Shaping a nanobody against a RelE/ParE family toxin

How does a protein grip a surface where arginines lie beside nonpolar side chains, and where much of the chain runs in loops? Covering nonpolar groups is generally favorable, but any charge or backbone amide taken out of water needs a new partner. This is the problem posed by our target, a type II toxin-antitoxin system toxin of the RelE/ParE family, from Pseudomonadota.

The target sequence is: MKLVWLPAARRTRTALIEYIAKDSLAAALDQLSEIQNQVRNLEDHPEMGRVGRVSNTRELVVARTSFLIIYRIRHKARQIEILRVIHGAQRWPPKK

The binder, a 124-residue nanobody, starts as: EVQLVESGGGVVQPGGSLRLSCAASGFTFSSAALYWYRQAAGIERELIASIYPSGVTFYVDSVKGRFTISRDNSENTMYLQMNSLRAEDTGLYYCTAIEVRYPPDGRVRLLEYWGQGTLVTVSS

Here is the predicted structure of the unmutated complex.
């Protein structure tokens, strides 16, 4: 399946990396690399994440980080849509 | 109380085999992502194998084809079968788990648990 980063996922990924970069650019780049490499595994293993809290979503724990990837499988489009990159202790789903 | 207890470490000759076990309690094992790390002298801890709740597994290149991670959710136990052992496999082996929880406050929690480690020594 093809991996697609939706706009909100791109924004949350950028925000988290910028936050870490305030303390260490090297750490931010290492964690960005972990996110990108492990998220690519979804192309071959769409169901590897746990069933998500939000219906029709799944959640992937990114090893060696404190990040959770919210994604969904679009079977007809043959796509994995990345919805959010969230740090542990952030709200999901967003407060209404 | 959360516990992860490794066992099965020991001394083995090169080319030998060992099976490590990790007995878990105090959290929802079946929904946790599980990992084996190792730490050799002078080297930082290295993630070597992963198994996800779906049963999907990943390995680093240095152990791929020689090591097999597995889980038994009915016994709350993870395993690492290590075959064709080499001197560079010597080190302290840790089991770890990441549990995802959604407490009533609505904030996701990634809870990381570590065992104490079991020593593997590969020497003639």
């Amino acid at each position: 399946m093809k991996l697609v980063w939706l706009p909100a996922a791109r924004r949350t990924r950028t925000a988290l990396i910028e936050y870490i970069a305030k303390d260490s650019l090297a750490a931010a780049l290492d964690q960005l690399s972990e996110i990108q490499n492990q998220v690519r595994n979804l192309e071959d293993h769409p169901e590897m994440g746990r069933v998500g809290r939000v219906s029709n979503t799944r959640e992937l724990v990114v090893a060696r980080t404190s990040f959770l990837i919210i994604y969904r499988i679009r079977h007809k489009a043959r796509q994995i849509e990345i919805l959010r990159v969230i740090h542990g202790a952030q709200r999901w789903p967003p407060k209404k | 109380e959360v516990q992860l207890v490794e066992s099965g470490g020991g001394v083995v000759q090169p080319g030998g085999s060992l099976r490590l076990s990790c007995a878990a309690s105090g959290f929802t094992f079946s929904s946790a992502a599980l990992y084996w790390y190792r730490q050799a002298a002078g080297i930082e801890r290295e993630l070597i194998a992963s198994i996800y709740p779906s049963g999907v597994t990943f390995y680093v290149d240095s152990v791929k084809g020689r090591f097999t991670i597995s889980r038994d959710n009915s016994e709350n136990t993870m395993y690492l079968q290590m075959n064709s052992l080499r001197a560079e496999d010597t080190g302290l082996y840790y089991c770890t788990a990441i549990e995802v929880r959604y407490p009533p406050d609505g904030r996701v929690r990634l809870l990381e648990y570590w065992g104490q480690g079991t020593l593997v020594t590969v020497s003639s």

Numbering runs sequentially along each chain and follows no antibody scheme. All structures, and all verdicts on whether a mutation helps, harms or preserves binding, are computed rather than measured. Each candidate is made from, and compared with, the best design so far, called the parent.

We begin with aspartate in place of Gly106, in the binder's CDR3 loop, and the complex is predicted to be more stable. The glycine only grazes target Gln90, Arg91 and Trp92. Aspartate forms a salt bridge with target Arg53, and its backbone hydrogen-bonds to that of Trp92. Either contact, or a less flexible loop, could account for the gain. This candidate becomes the parent.

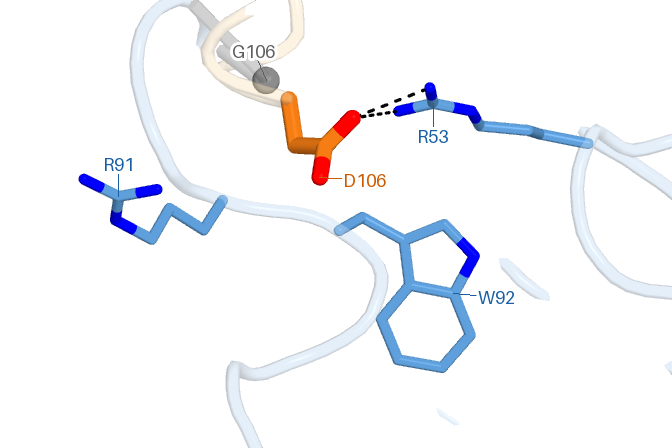
Aspartate (orange) in place of Gly106 (gray), with target Arg53, Arg91 and Trp92 (blue). Throughout, dashed lines are the polar contacts of just the one model drawn; the text goes by what most predictions agree on, which may be fewer bonds.

Put simply, asparagine in place of Ser54, in CDR2, is predicted to make the binder stick more tightly. Serine rests against target Met48. Asparagine keeps that contact, reaches target Glu47 and hydrogen-bonds to its backbone, probably because the longer side chain spans a gap that serine cannot. The mutation is carried forward.

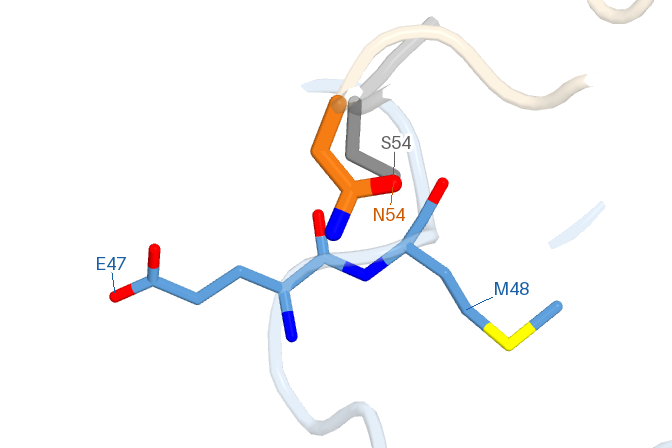
Asparagine in place of Ser54, with target Glu47 and Met48.

The next candidate has arginine in place of Tyr52, serine in place of Asp106 and asparagine in place of Val108. The computed effect on binding is severely detrimental. In the parent, these positions meet target Met48 and Leu60, pair with target Arg53 and Lys95, and bond to the target's backbone. No reliable bound arrangement emerges for the candidate, and we cannot apportion the blame.

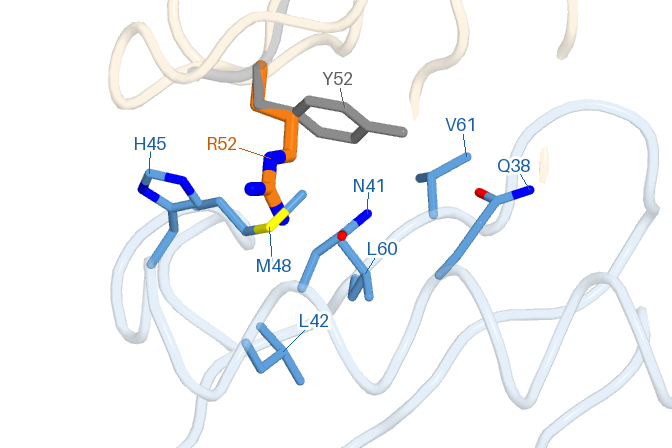
Arginine in place of Tyr52, overlaid on the parent's pose, with target Met48, Leu60 and Val61.

With asparagine in place of Tyr102, in CDR3, we expect weaker binding than the parent's. Tyrosine lies against target Arg53, Glu59 and Trp92 and hydrogen-bonds to Glu59. Asparagine still touches Arg53 and bonds to the backbone of Trp92, but loses Glu59. Binder Asp106 also loses its Arg53 salt bridge and its backbone bond, suggesting that the ring helps position the loop.

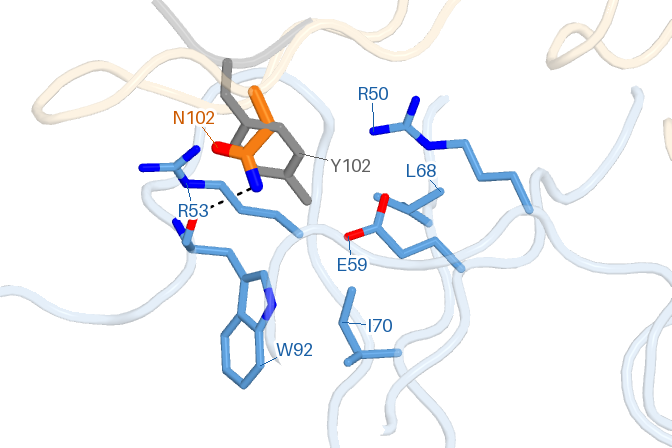
Asparagine in place of Tyr102, with target Arg53, Glu59 and Trp92.

Relative to the parent, glutamine in place of Val108 makes the predicted interaction far weaker. This CDR3 valine pairs its backbone with target Ala89 and Gln90, while the candidate cannot be placed with confidence. Glutamine has the same backbone groups, so perhaps valine's branched side chain matters by favoring the extended shape that such pairing needs.

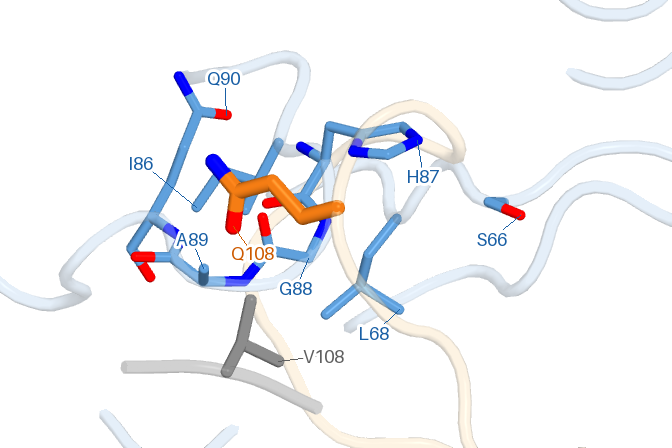
Glutamine in place of Val108, overlaid on the parent's pose, with target Gly88, Ala89 and Gln90.

For glutamine in place of Tyr102, glutamate in place of Asp106 and tryptophan in place of Leu110, the predicted change in binding is a large decrease. Binder Leu110 normally nestles against target Ser66, Phe67 and Leu68. Tryptophan may crowd that spot, but the tyrosine ring is gone too, and there is no dependable structure to separate the causes.

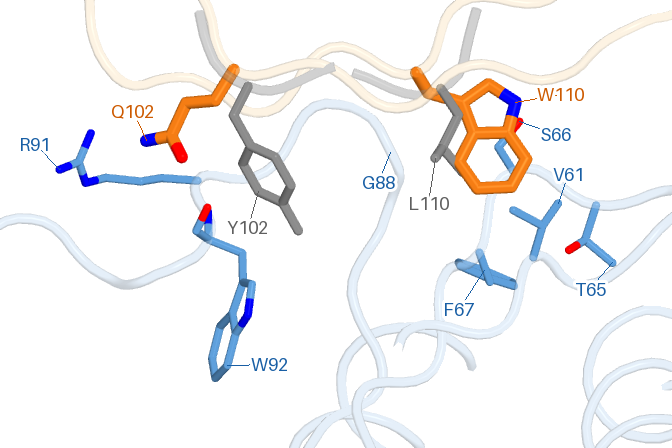
Tryptophan in place of Leu110 and glutamine in place of Tyr102, with target Ser66, Phe67 and Trp92.

With isoleucine in place of Tyr102, the modelled complex is much less stable. Isoleucine touches target Arg53 and bonds to it through its own backbone, but gives up tyrosine's contacts with target Glu59 and Trp92. Nonpolar bulk alone seems a poor substitute for a flat ring tipped with a hydroxyl.

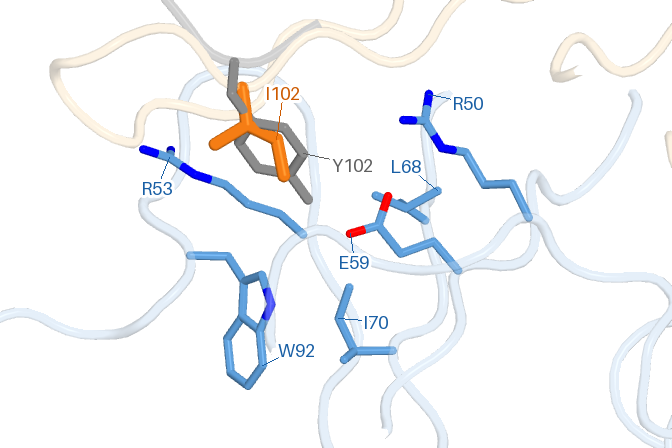
Isoleucine in place of Tyr102, with target Arg53, Glu59 and Trp92.

Now take threonine in place of Val56, alanine in place of Thr57 and valine in place of Ile98. In short, the binder is predicted to hold on more tightly. In CDR2, Thr56 touches target His45 and Met48, where the parent's valine touches only His45, and position 57 makes no lasting contact either way. In CDR3, Val98 meets target Val61 as isoleucine does. These small differences single out no cause, and all three mutations pass into the new parent.

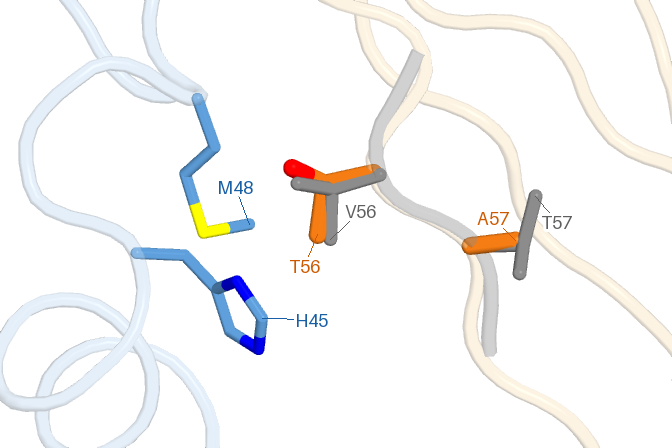
Threonine in place of Val56 and alanine in place of Thr57, with target His45 and Met48.

The predicted effect of histidine in place of Phe58, in CDR2, is detrimental. Phenylalanine covers target Asn41, His45 and Met48. Histidine gains a hydrogen bond to Asn41 but leaves the other two, and binder Tyr52 loses its bond to the backbone of target Val61. A more polar ring may suit this patch less well.

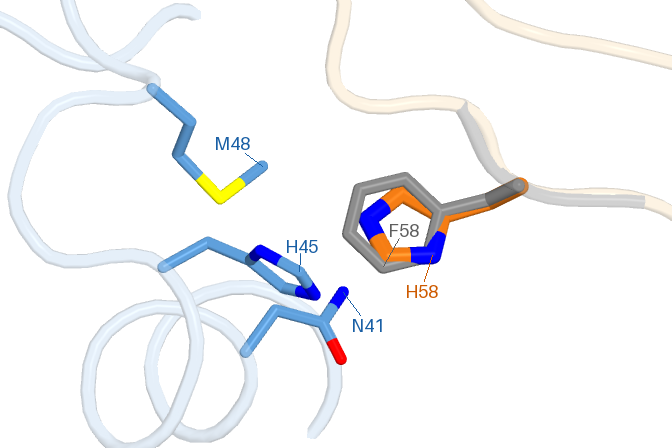
Histidine in place of Phe58, with target Asn41, His45 and Met48.

For threonine in place of Phe58, leucine in place of Tyr102 and glycine in place of Asp106, we expect binding far weaker than the parent's. Two contacting aromatic rings and the charge partner of target Arg53 go at once. The modelling settles on no trustworthy complex, so the individual costs are unknown.

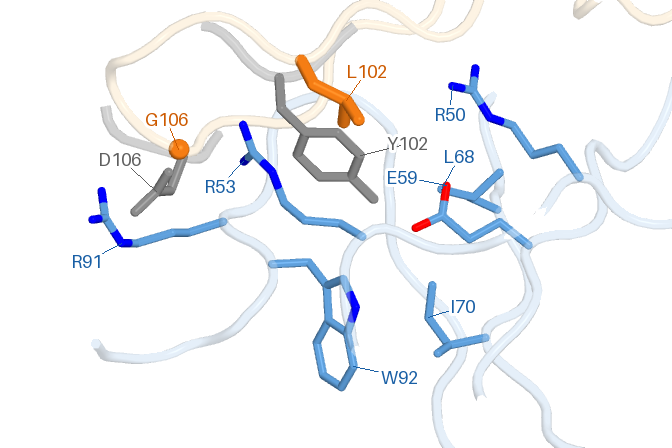
Leucine in place of Tyr102 and glycine in place of Asp106, with target Arg53, Glu59 and Trp92.

Compared with the parent, glutamine in place of Tyr52 weakens the computed interaction. This CDR2 tyrosine lies against target Met48 and Leu60 and hydrogen-bonds to the backbone of target Val61. Glutamine retains only Met48, and binder Ala33 and Asn54 lose packing as well. The ring probably helps seat its neighbors.

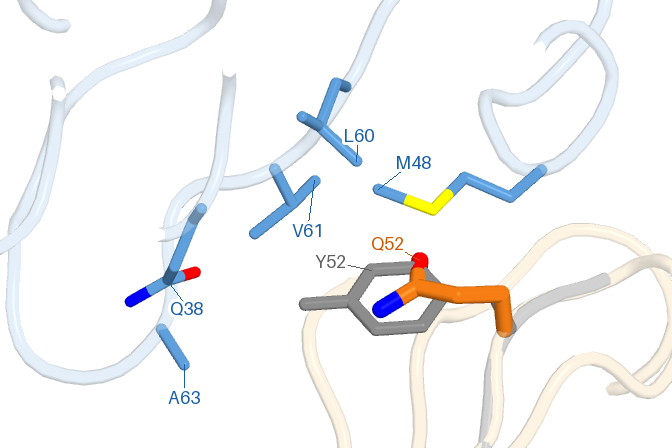
Glutamine in place of Tyr52, with target Met48, Leu60 and Val61.

Proline in place of Thr56 brings a predicted decrease in binding. Both residues touch target His45 and Met48, so their own contacts do not explain it. Binder Asn54 does slip off Met48, hinting that proline's constrained backbone disturbs CDR2.

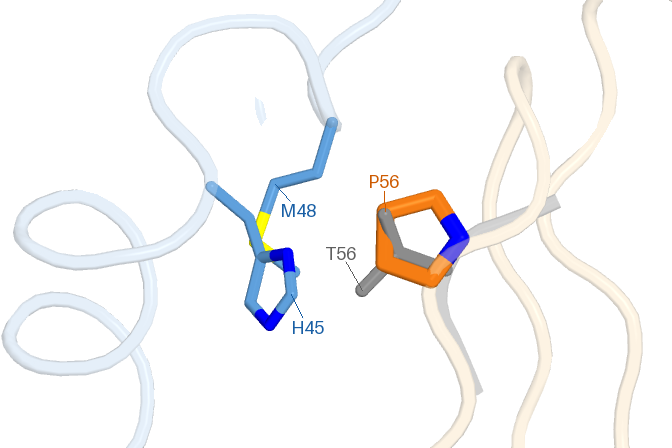
Proline in place of Thr56, with target His45 and Met48.

With glutamine in place of Asp106, the complex is predicted to be about equally stable. The salt bridge to target Arg53 disappears, while the backbone bond to target Trp92 survives. The earlier gain at this position may therefore owe more to replacing a flexible glycine than to adding a charge. The parent keeps aspartate.

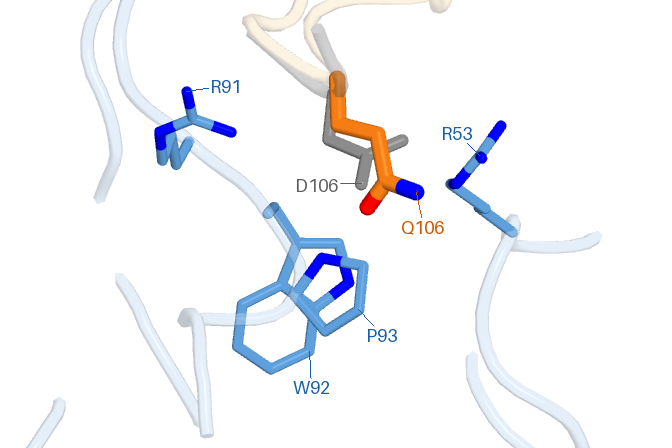
Glutamine in place of Asp106, with target Arg53 and Trp92.

Taken together, glycine in place of Asn54, proline in place of Val100 and glycine in place of Asp106 are predicted to make the binder stick less tightly. Proline keeps valine's contacts with target Arg50 and Leu68, adding target Val61 and a backbone bond to Arg50. The glycines bond to the backbones of target Met48 and Trp92, but lose target Glu47 and Arg53, respectively. Lost side chains and looser loops may outweigh the additions, though no mutation is isolated.

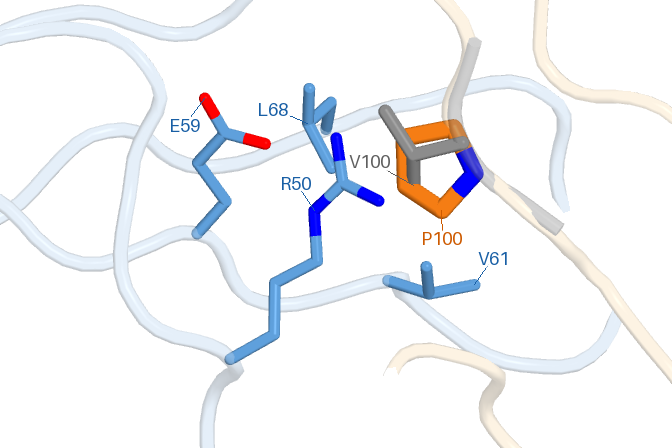
Proline in place of Val100, with target Arg50, Val61 and Leu68.

The computed effect of aspartate in place of Ser31, in CDR1, is roughly neutral. Serine scarcely reaches target Arg50, whereas aspartate forms a salt bridge with it. The attraction plausibly just repays the cost of drawing both charges out of water. The mutation is not kept.

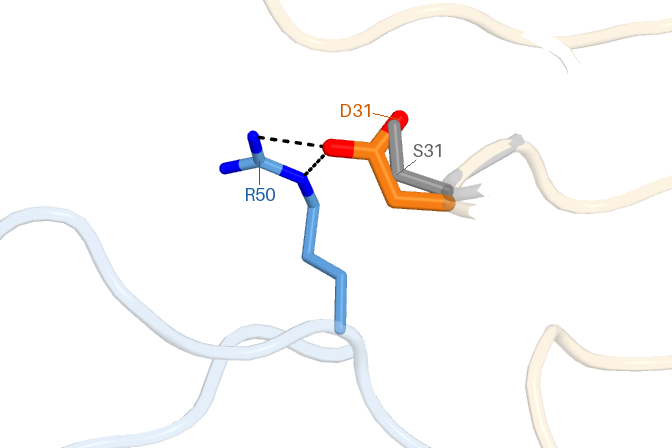
Aspartate in place of Ser31, with target Arg50.

With leucine in place of Phe58, isoleucine in place of Val100 and glycine in place of Pro103, we expect binding on par with the parent's. Leucine holds only target Asn41, while isoleucine adds target Val61 and a backbone bond to target Arg50. Binder position 103 has no stable contact before or after, and binder Tyr52 loses its bond to Val61. Gains and losses may cancel, and the parent stands.

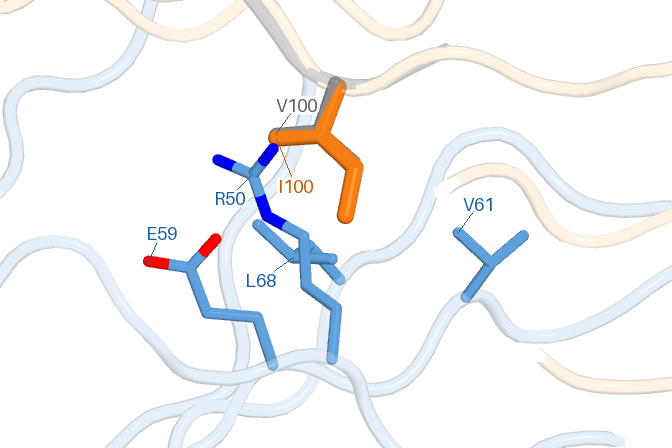
Isoleucine in place of Val100, with target Arg50, Val61 and Leu68.

The best design overall thus carries Asn54, Thr56, Ala57, Val98 and Asp106. It is predicted to bind far better than the starting nanobody, with a confidently modelled interface.

Its sequence is: EVQLVESGGGVVQPGGSLRLSCAASGFTFSSAALYWYRQAAGIERELIASIYPNGTAFYVDSVKGRFTISRDNSENTMYLQMNSLRAEDTGLYYCTAVEVRYPPDDRVRLLEYWGQGTLVTVSS

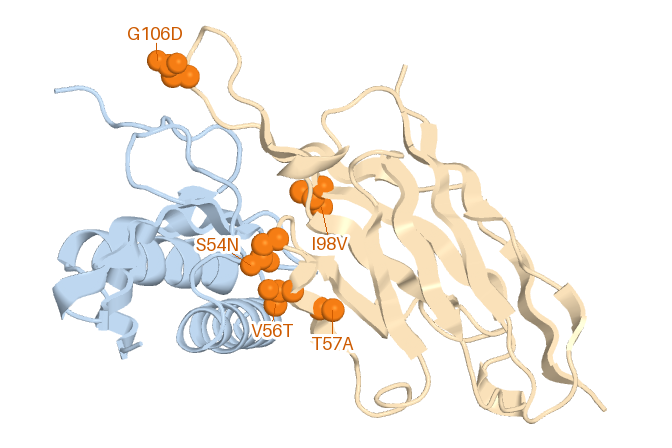
The whole final complex, with the target pale blue, the binder pale orange and side chains that differ from the start as orange spheres.

What does this target want from a binder? Around target Met48, the predictions favor a CDR2 that combines packing with hydrogen bonds to the target's backbone: tyrosine at 52, asparagine at 54 and a nonpolar residue at 58, either phenylalanine or, in one combination, leucine. Binder Thr56, Ala57 and Val98 are favored as a group.

In CDR3, they favor tyrosine at 102, against target Arg53, Glu59 and Trp92, aspartate or glutamine over glycine at 106, and valine at 108, where the two backbones pair. Nonpolar side chains at binder positions 100 and 110 cover target Leu68, although neither is varied alone. The predictions argue against replacing Tyr52 or Tyr102, and against proline at 56, histidine at 58 or glutamine at 108. They also give little reward for a salt bridge alone: despite its arginines, this surface appears to favor well-seated rings and satisfied backbone groups.